Side-chain replacements in a minibinder against a Campylobacter ureolyticus OB domain

A leucine on a strand of the target, flanked by other nonpolar side chains, marked the site examined here. The target was the transport-associated OB type 1 domain-containing protein of Campylobacter ureolyticus, and the binder was a helical miniprotein of 64 residues. All structures and binding effects were computed rather than measured, and may be mistaken.

Target sequence: MNKIKAKVTNIKECGDLSHLFLDSCIGNLSLVMLSADFDIGDEIEIGFKESVVAVLVGKCDTLSYSNQIKVIINLVEMGEILTKICGIYKSSNVEIISLITTNSAKRLNLKSGDEATFLIKATDMFVV

Starting binder sequence: QSRIEKLKQLIRREQEKNKGASFGVQIIFEFFLKQADYLLLIDDPEERDANAQKLYEKLQKFIQ

Modelled complex:
């Protein structure tokens, strides 16, 4: 599981849901959760599964992913069905792990040293 | 983990009771199920149990 320390910068609430906006060492992030008692300025830890991290090669600005994290691919570990991709966020050297199908990793031709964008929906992040 | 599975079973039962409810209500139950699954990722058993209790209390408030 990926874990990132973050600071709450804004909160939007509607009924039973909260949309948290966060500042972190991997840039600005956001998540949606069941309503909770947070305040702006709170320091929290967020988590997300490796399996919910999608990988974009190239550029696209028409995506609904709220969390778009530019990385340099550090390691590609291919299994028979699943491939582990280790990406490094350049300015902080934080490691982020993506788990995708090996078929997708081959189609994308992912290699160490490549630029990529890791994509995580705000609804797939949570507070630890 | 049996506590979390019991909590998920309760959430699914309440979801079924509200099968004809609005899209918004149906989405809230899906968030309850998702949050219950995230509790399984907590390594510390005491922290996991405390968060399970908080989620149960939120569910009870939501369905009252």
């Amino acid at each position: 599981m990926n874990k990132i320390k973050a600071k709450v910068t804004n909160i939007k609430e509607c009924g039973d849901l909260s949309h948290l906006f966060l500042d972190s060492c991997i840039g600005n992030l956001s998540l949606v959760m069941l309503s909770a008692d947070f305040d702006i300025g709170d320091e929290i830890e967020i988590g997300f599964k490796e399996s919910v991290v999608a990988v974009l090669v190239g550029k696209c600005d028409t995506l609904s992913y709220s969390n778009q994290i530019k990385v340099i691919i550090n390691l590609v570990e291919m299994g028979e069905i699943l491939t582990k991709i280790c990406g490094i966020y350049k300015s902080s050297n934080v490691e982020i792990i993506s788990l995708i199908t090996t078929n997708s990793a081959k189609r994308l031709n992912l290699k160490s040293g490549d630029e990529a964008t890791f994509l995580i929906k705000a609804t797939d992040m949570f507070v630890v | 983990q049996s506590r979390i599975e019991k909590l998920k079973q309760l959430i699914r039962r309440e979801q079924e009771k509200n099968k004809g409810a609005s899209f918004g209500v149906q989405i809230i139950f899906e968030f309850f199920l998702k949050q219950a699954d995230y509790l399984l990722l907590i390594d510390d058993p005491e922290e996991r149990d405390a968060n399970a209790q908080k989620l149960y209390e939120k569910l009870q408030k939501f369905i009252q």

In the starting model, that leucine, Leu34, lay against the binder's second helix, which extended across the target from Asp16 and Leu17 to Met1, Lys49 and Phe126. The third helix added contacts with target loops. Each trial made one replacement in the parent sequence, meaning the best design up to that point, and was judged against it.

The first trial, D49A, left predicted binding essentially unchanged. Neither aspartate nor alanine at this third-helix position made a lasting contact with the target, so the carboxylate appeared to contribute little to the interface. The replacement was not kept.

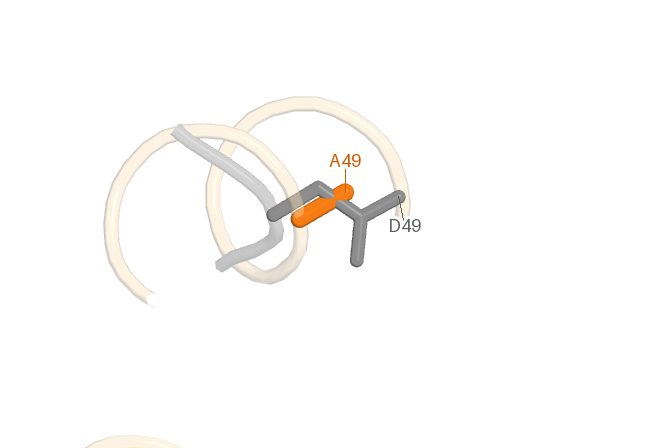
The D49A site, with the old side chain in gray and the new in orange; target residues, blue in these close-ups, are too distant to appear here. In every panel, a dashed line is a polar contact in that particular model; the discussion ignores those that don't recur across predictions.

F32N was strongly disfavored by the calculation. Phe32, on the binder's second helix, had rested against target Leu34, and with asparagine the binder could no longer be placed reliably. A small polar amide is probably a poor substitute for an aromatic ring as cover for a leucine.

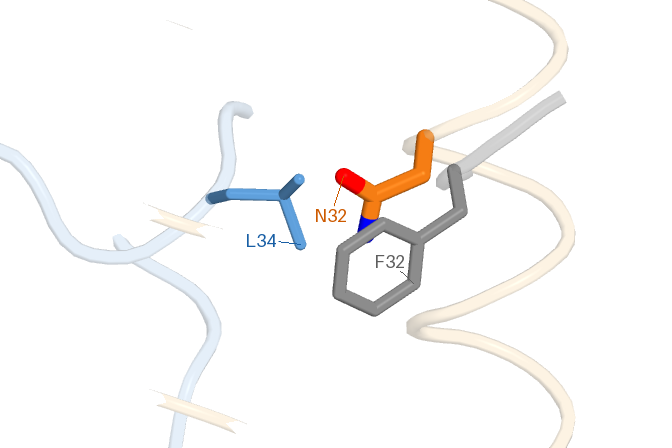
F32N beside target Leu34.

With L41M, the modelled interface neither improved nor deteriorated appreciably. Methionine, late in the second helix, met target Met1, Lys49 and Phe126 just as leucine had. This patch seemed to accept either nonpolar chain, and the parent sequence kept its leucine.

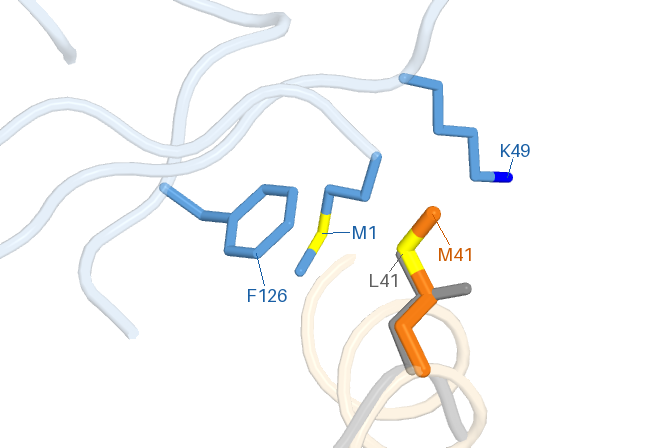
L41M with target Met1, Lys49 and Phe126.

Y38W produced no clear predicted gain or loss. Tyr38 of the second helix lay against target Phe126, and the larger tryptophan preserved that contact while reaching Asp124 and Met125. The broader footprint brought no evident advantage, so tyrosine stayed.

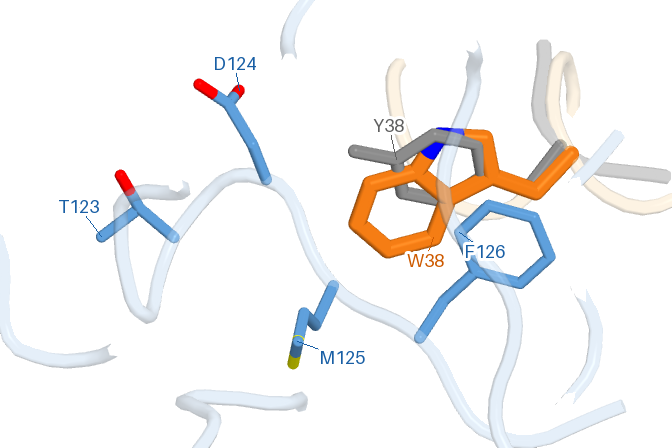
Y38W alongside target Thr123, Asp124, Met125 and Phe126.

Predicted binding was reduced by F62D. The ring of Phe62, on the third helix, had leaned on target Asp16, whereas the variant had no dependable bound arrangement. Aspartate would both remove that packing surface and bring a negative charge near another, and either effect could have contributed.

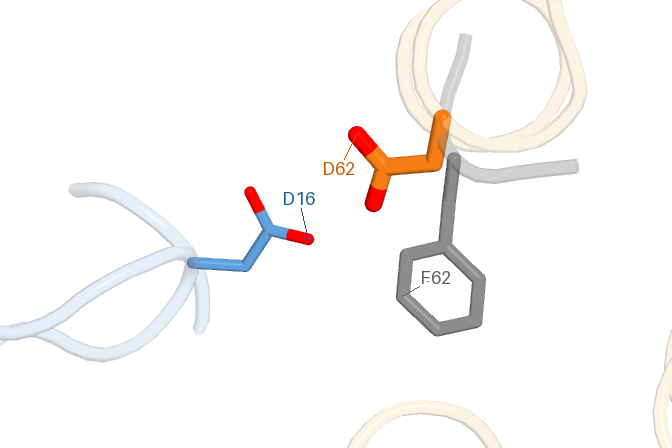
F62D next to target Asp16.

The calculation was indifferent to L40F. Although position 40 belongs to the binder's second helix, neither leucine nor phenylalanine there engaged the target consistently. The added aromatic surface apparently had no partner, and it was not carried forward.

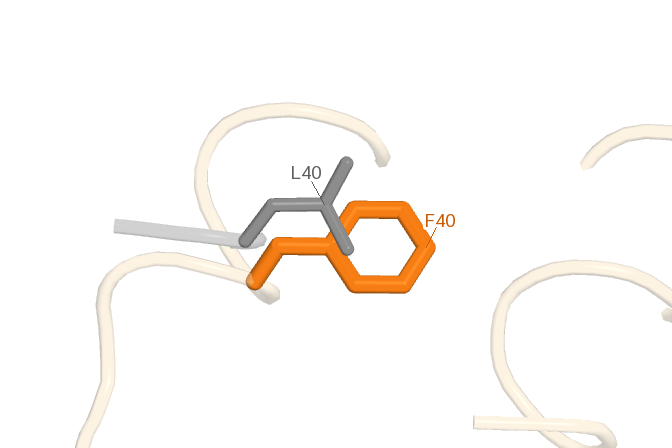
The L40F site, with no target residue near enough to be drawn.

F31K gave a large predicted loss. Phe31 of the second helix had sat on the hydrophobic patch formed by target Leu17, Val32 and Leu34, and the lysine variant yielded no trustworthy model of the complex. Burying an ammonium group among these side chains would presumably strip it of water without supplying a compensating charge.

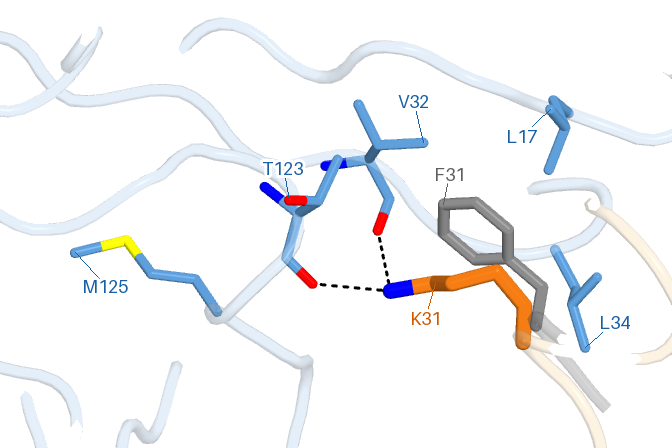
F31K among target Leu17, Val32, Leu34, Thr123 and Met125.

F31H, at the same position, also reduced predicted binding sharply. The phenylalanine's contacts with the patch gave way to an uncertain placement of the binder. Histidine retains a flat ring but is smaller and more polar, which suggested that aromatic character alone was insufficient here.

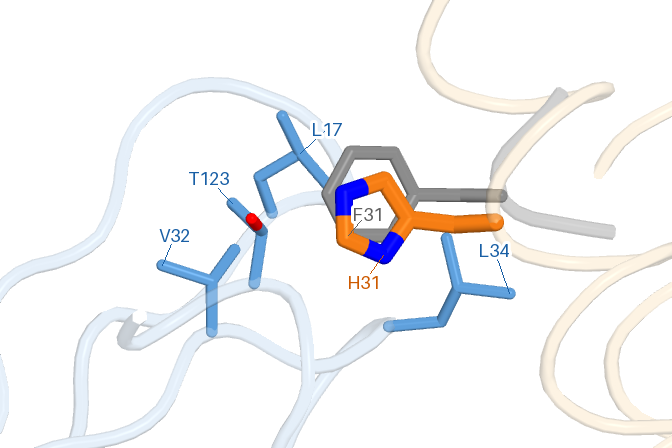
F31H with target Leu17, Val32, Leu34 and Thr123.

After Q1H, predicted binding stood about where it had. The binder's first residue lay in a loop and had no persistent contact with the target as either glutamine or histidine, consistent with the neutral result. Glutamine was retained.

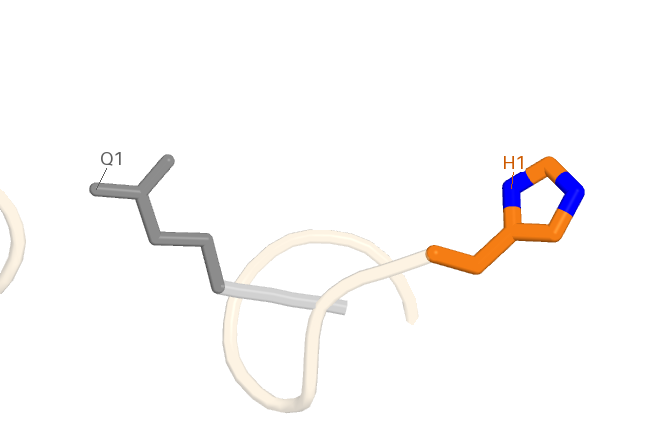
Q1H, with the old binder superimposed on the new pose and no target residue within drawing distance.

F31Y was neutral in the calculation. Tyrosine preserved the phenylalanine's contacts with target Leu17, Val32 and Leu34 and also touched Met33. Taken with the lysine and histidine results, this implied that the patch suited a large, mostly nonpolar ring and could accommodate a hydroxyl at its edge. The parent sequence kept Phe31.

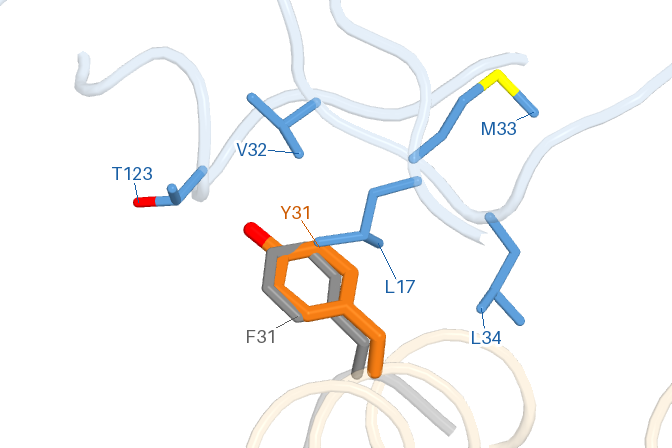
F31Y with target Leu17, Val32, Met33, Leu34 and Thr123.

The modelled interface deteriorated with K34L. Lys34, on the binder's second helix, had donated a hydrogen bond to the backbone of target Thr123 and formed a salt bridge with Asp124. Leucine can do neither, which may explain why the variant found no well-defined position on the target.

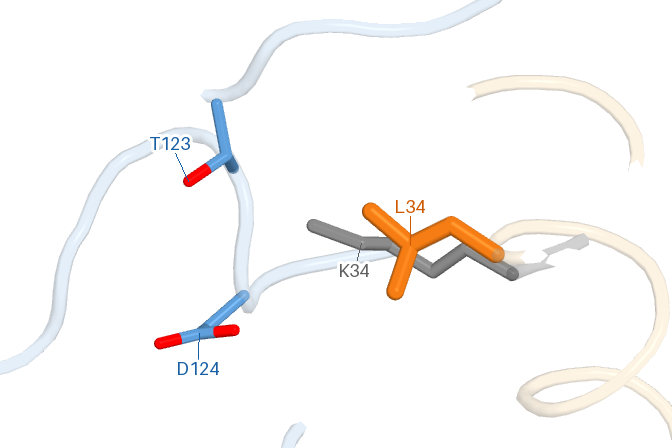
K34L near target Thr123 and Asp124.

I28K led to a steep predicted loss. Ile28 of the second helix had nestled against target Asp16 and Leu17, and with lysine the binding geometry became uncertain. Although lysine could in principle pair with the aspartate, the result suggested that nonpolar packing beside Leu17 mattered more.

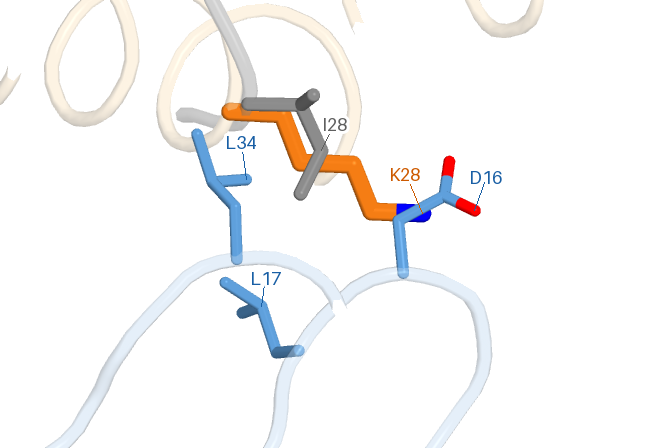
I28K with target Asp16, Leu17 and Leu34.

L55F was disfavored by the calculation. Leu55, on the third helix, only grazed target Leu34, yet the phenylalanine variant could not be positioned with confidence. So slight a contact did not explain the loss, although the bulkier ring may have crowded the interface or the binder's own helices.

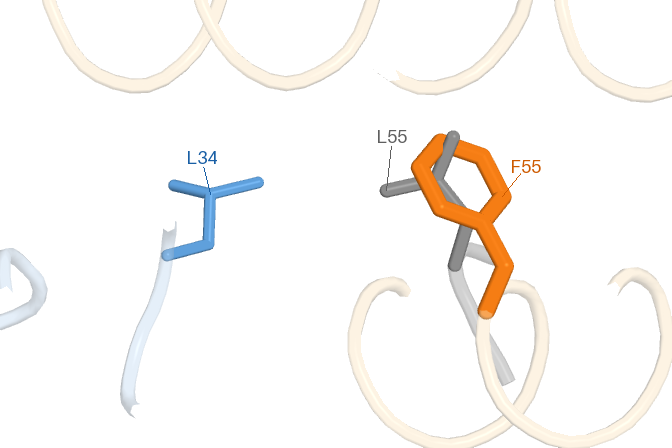
L55F and target Leu34.

K34H lowered predicted binding. The lysine's links to target Thr123 and Asp124 were again exchanged for an unreliable model of the complex. Histidine is polar but shorter and mostly uncharged at neutral pH, so both replacements at this position pointed to a need for lysine's reach, its charge, or both.

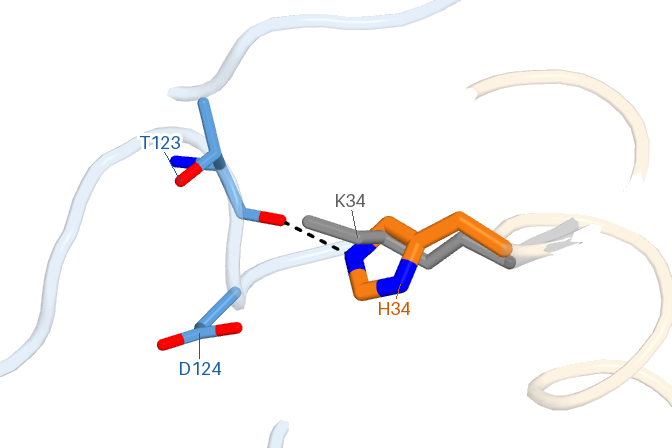
K34H near target Thr123 and Asp124.

Q35E gave a large predicted gain. Gln35 of the second helix had scarcely brushed target Leu34, whereas glutamate packed against that residue and formed a hydrogen bond with its backbone. Binder Lys58, on the third helix, also acquired a hydrogen bond to the Leu34 backbone. A carboxylate is a strong acceptor for a backbone NH, and it may also have helped to position the lysine, so that both helices engaged the same strand. The variant became the parent sequence.

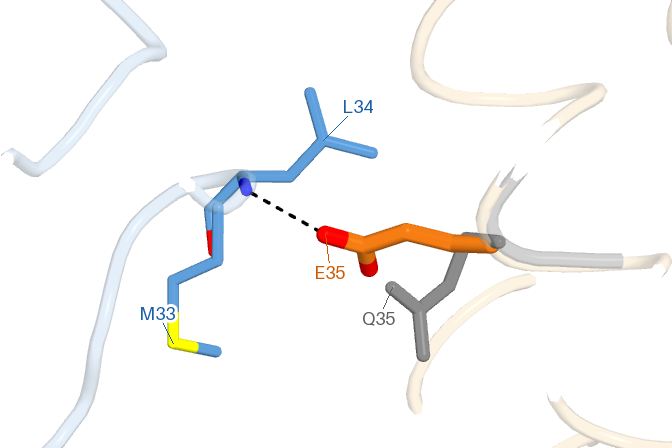
Q35E beside target Met33 and Leu34.

F32V, made in this Glu35 background, caused the modelled interface to deteriorate severely. Valine still touched target Leu34, as phenylalanine had, but probably covered much less of it. Since both a small polar and a small nonpolar residue had fared badly at binder position 32, the size or shape of the ring appeared to matter.

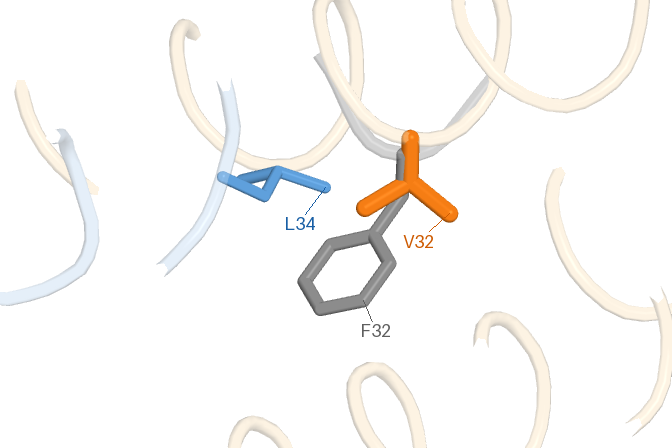
F32V beside target Leu34.

With E47K, predicted binding was greatly improved. Glu47, on the third helix, had made only glancing contact with target Val128, while lysine packed against it. Val128 ends the target chain as modelled, and target Glu45 lies nearby, so the charge reversal may have suited a locally negative surface. That remained an inference, since no salt bridge to the lysine was seen. The replacement was kept, and the parent sequence now carried Q35E+E47K.

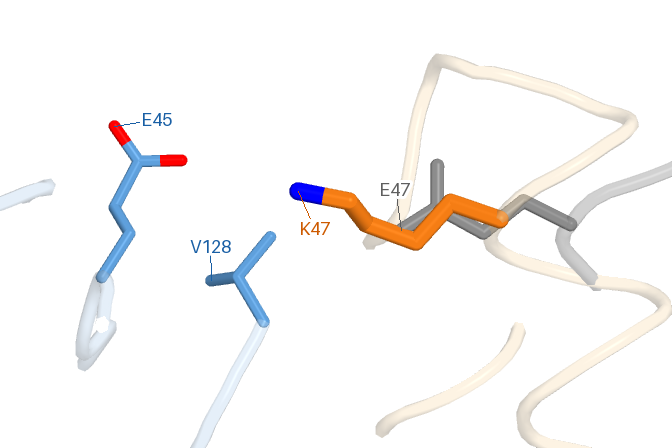
E47K with target Glu45 and Val128.

F31N was heavily disfavored by the calculation. Asparagine maintained contact with target Leu34 but lost Leu17 and Val32, and a new contact between binder Lys58 and target Ser35 did not compensate. The short amide seemed unable to span the hydrophobic patch, in keeping with the preference for phenylalanine or tyrosine at this position.

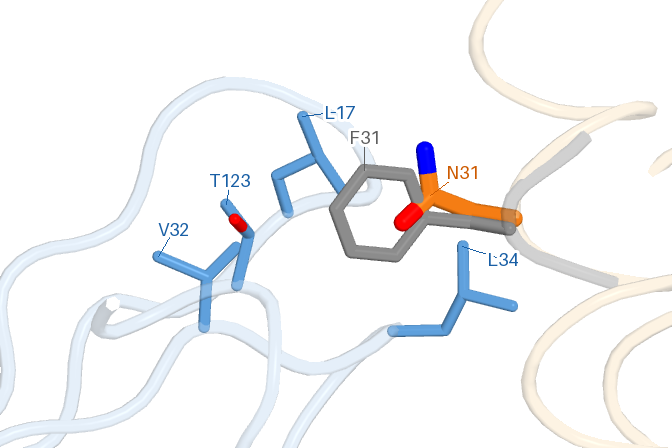
F31N with target Leu17, Val32, Leu34 and Thr123.

The best design of the series was therefore Q35E+E47K, which the calculation strongly favored over the starting sequence.

Final binder sequence: QSRIEKLKQLIRREQEKNKGASFGVQIIFEFFLKEADYLLLIDDPEKRDANAQKLYEKLQKFIQ

Its interface was modelled with confidence and preserved the original nonpolar contacts, with binder Ile28 now also reaching target Leu34. In the loop after the second helix, binder Ile42 joined Lys47 against target Val128, and binder Asp43 formed a salt bridge with target Lys3. Binder Lys34 retained its hydrogen bond to the Thr123 backbone, although its salt bridge with Asp124 was no longer evident.

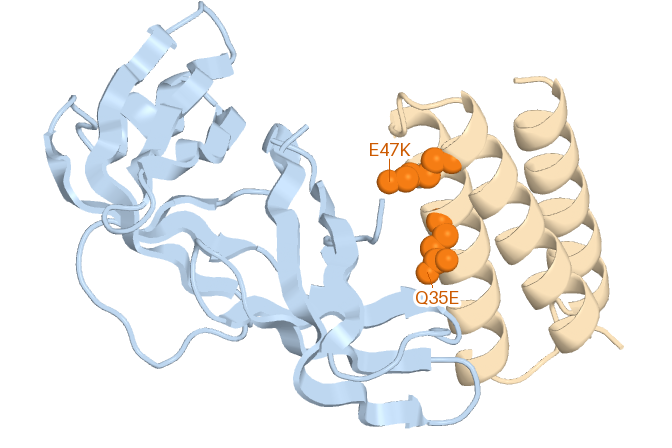
The whole final complex, with the target in pale blue, the binder in pale orange and the side chains changed by Q35E+E47K as orange spheres.

Overall, the predictions favored a binder that covered target Leu17, Val32 and Leu34 with substantial nonpolar side chains: isoleucine at position 28, phenylalanine or tyrosine at 31, and phenylalanine at 32. Around this core they favored charged residues able to bond to the target backbone, with binder Glu35 and Lys58 at Leu34 and binder Lys34 at Thr123, together with lysine rather than glutamate at 47, beside target Val128. Near target Phe126 there was more latitude, with tyrosine or tryptophan accepted at binder position 38 and leucine or methionine at 41, while the replacements away from the interface at 1, 40 and 49 made little difference. The changes to avoid, according to the calculation, were small, strongly polar or charged residues in the core, leucine or histidine in place of Lys34, a bulky ring at 55, and an aspartate in place of Phe62 opposite target Asp16.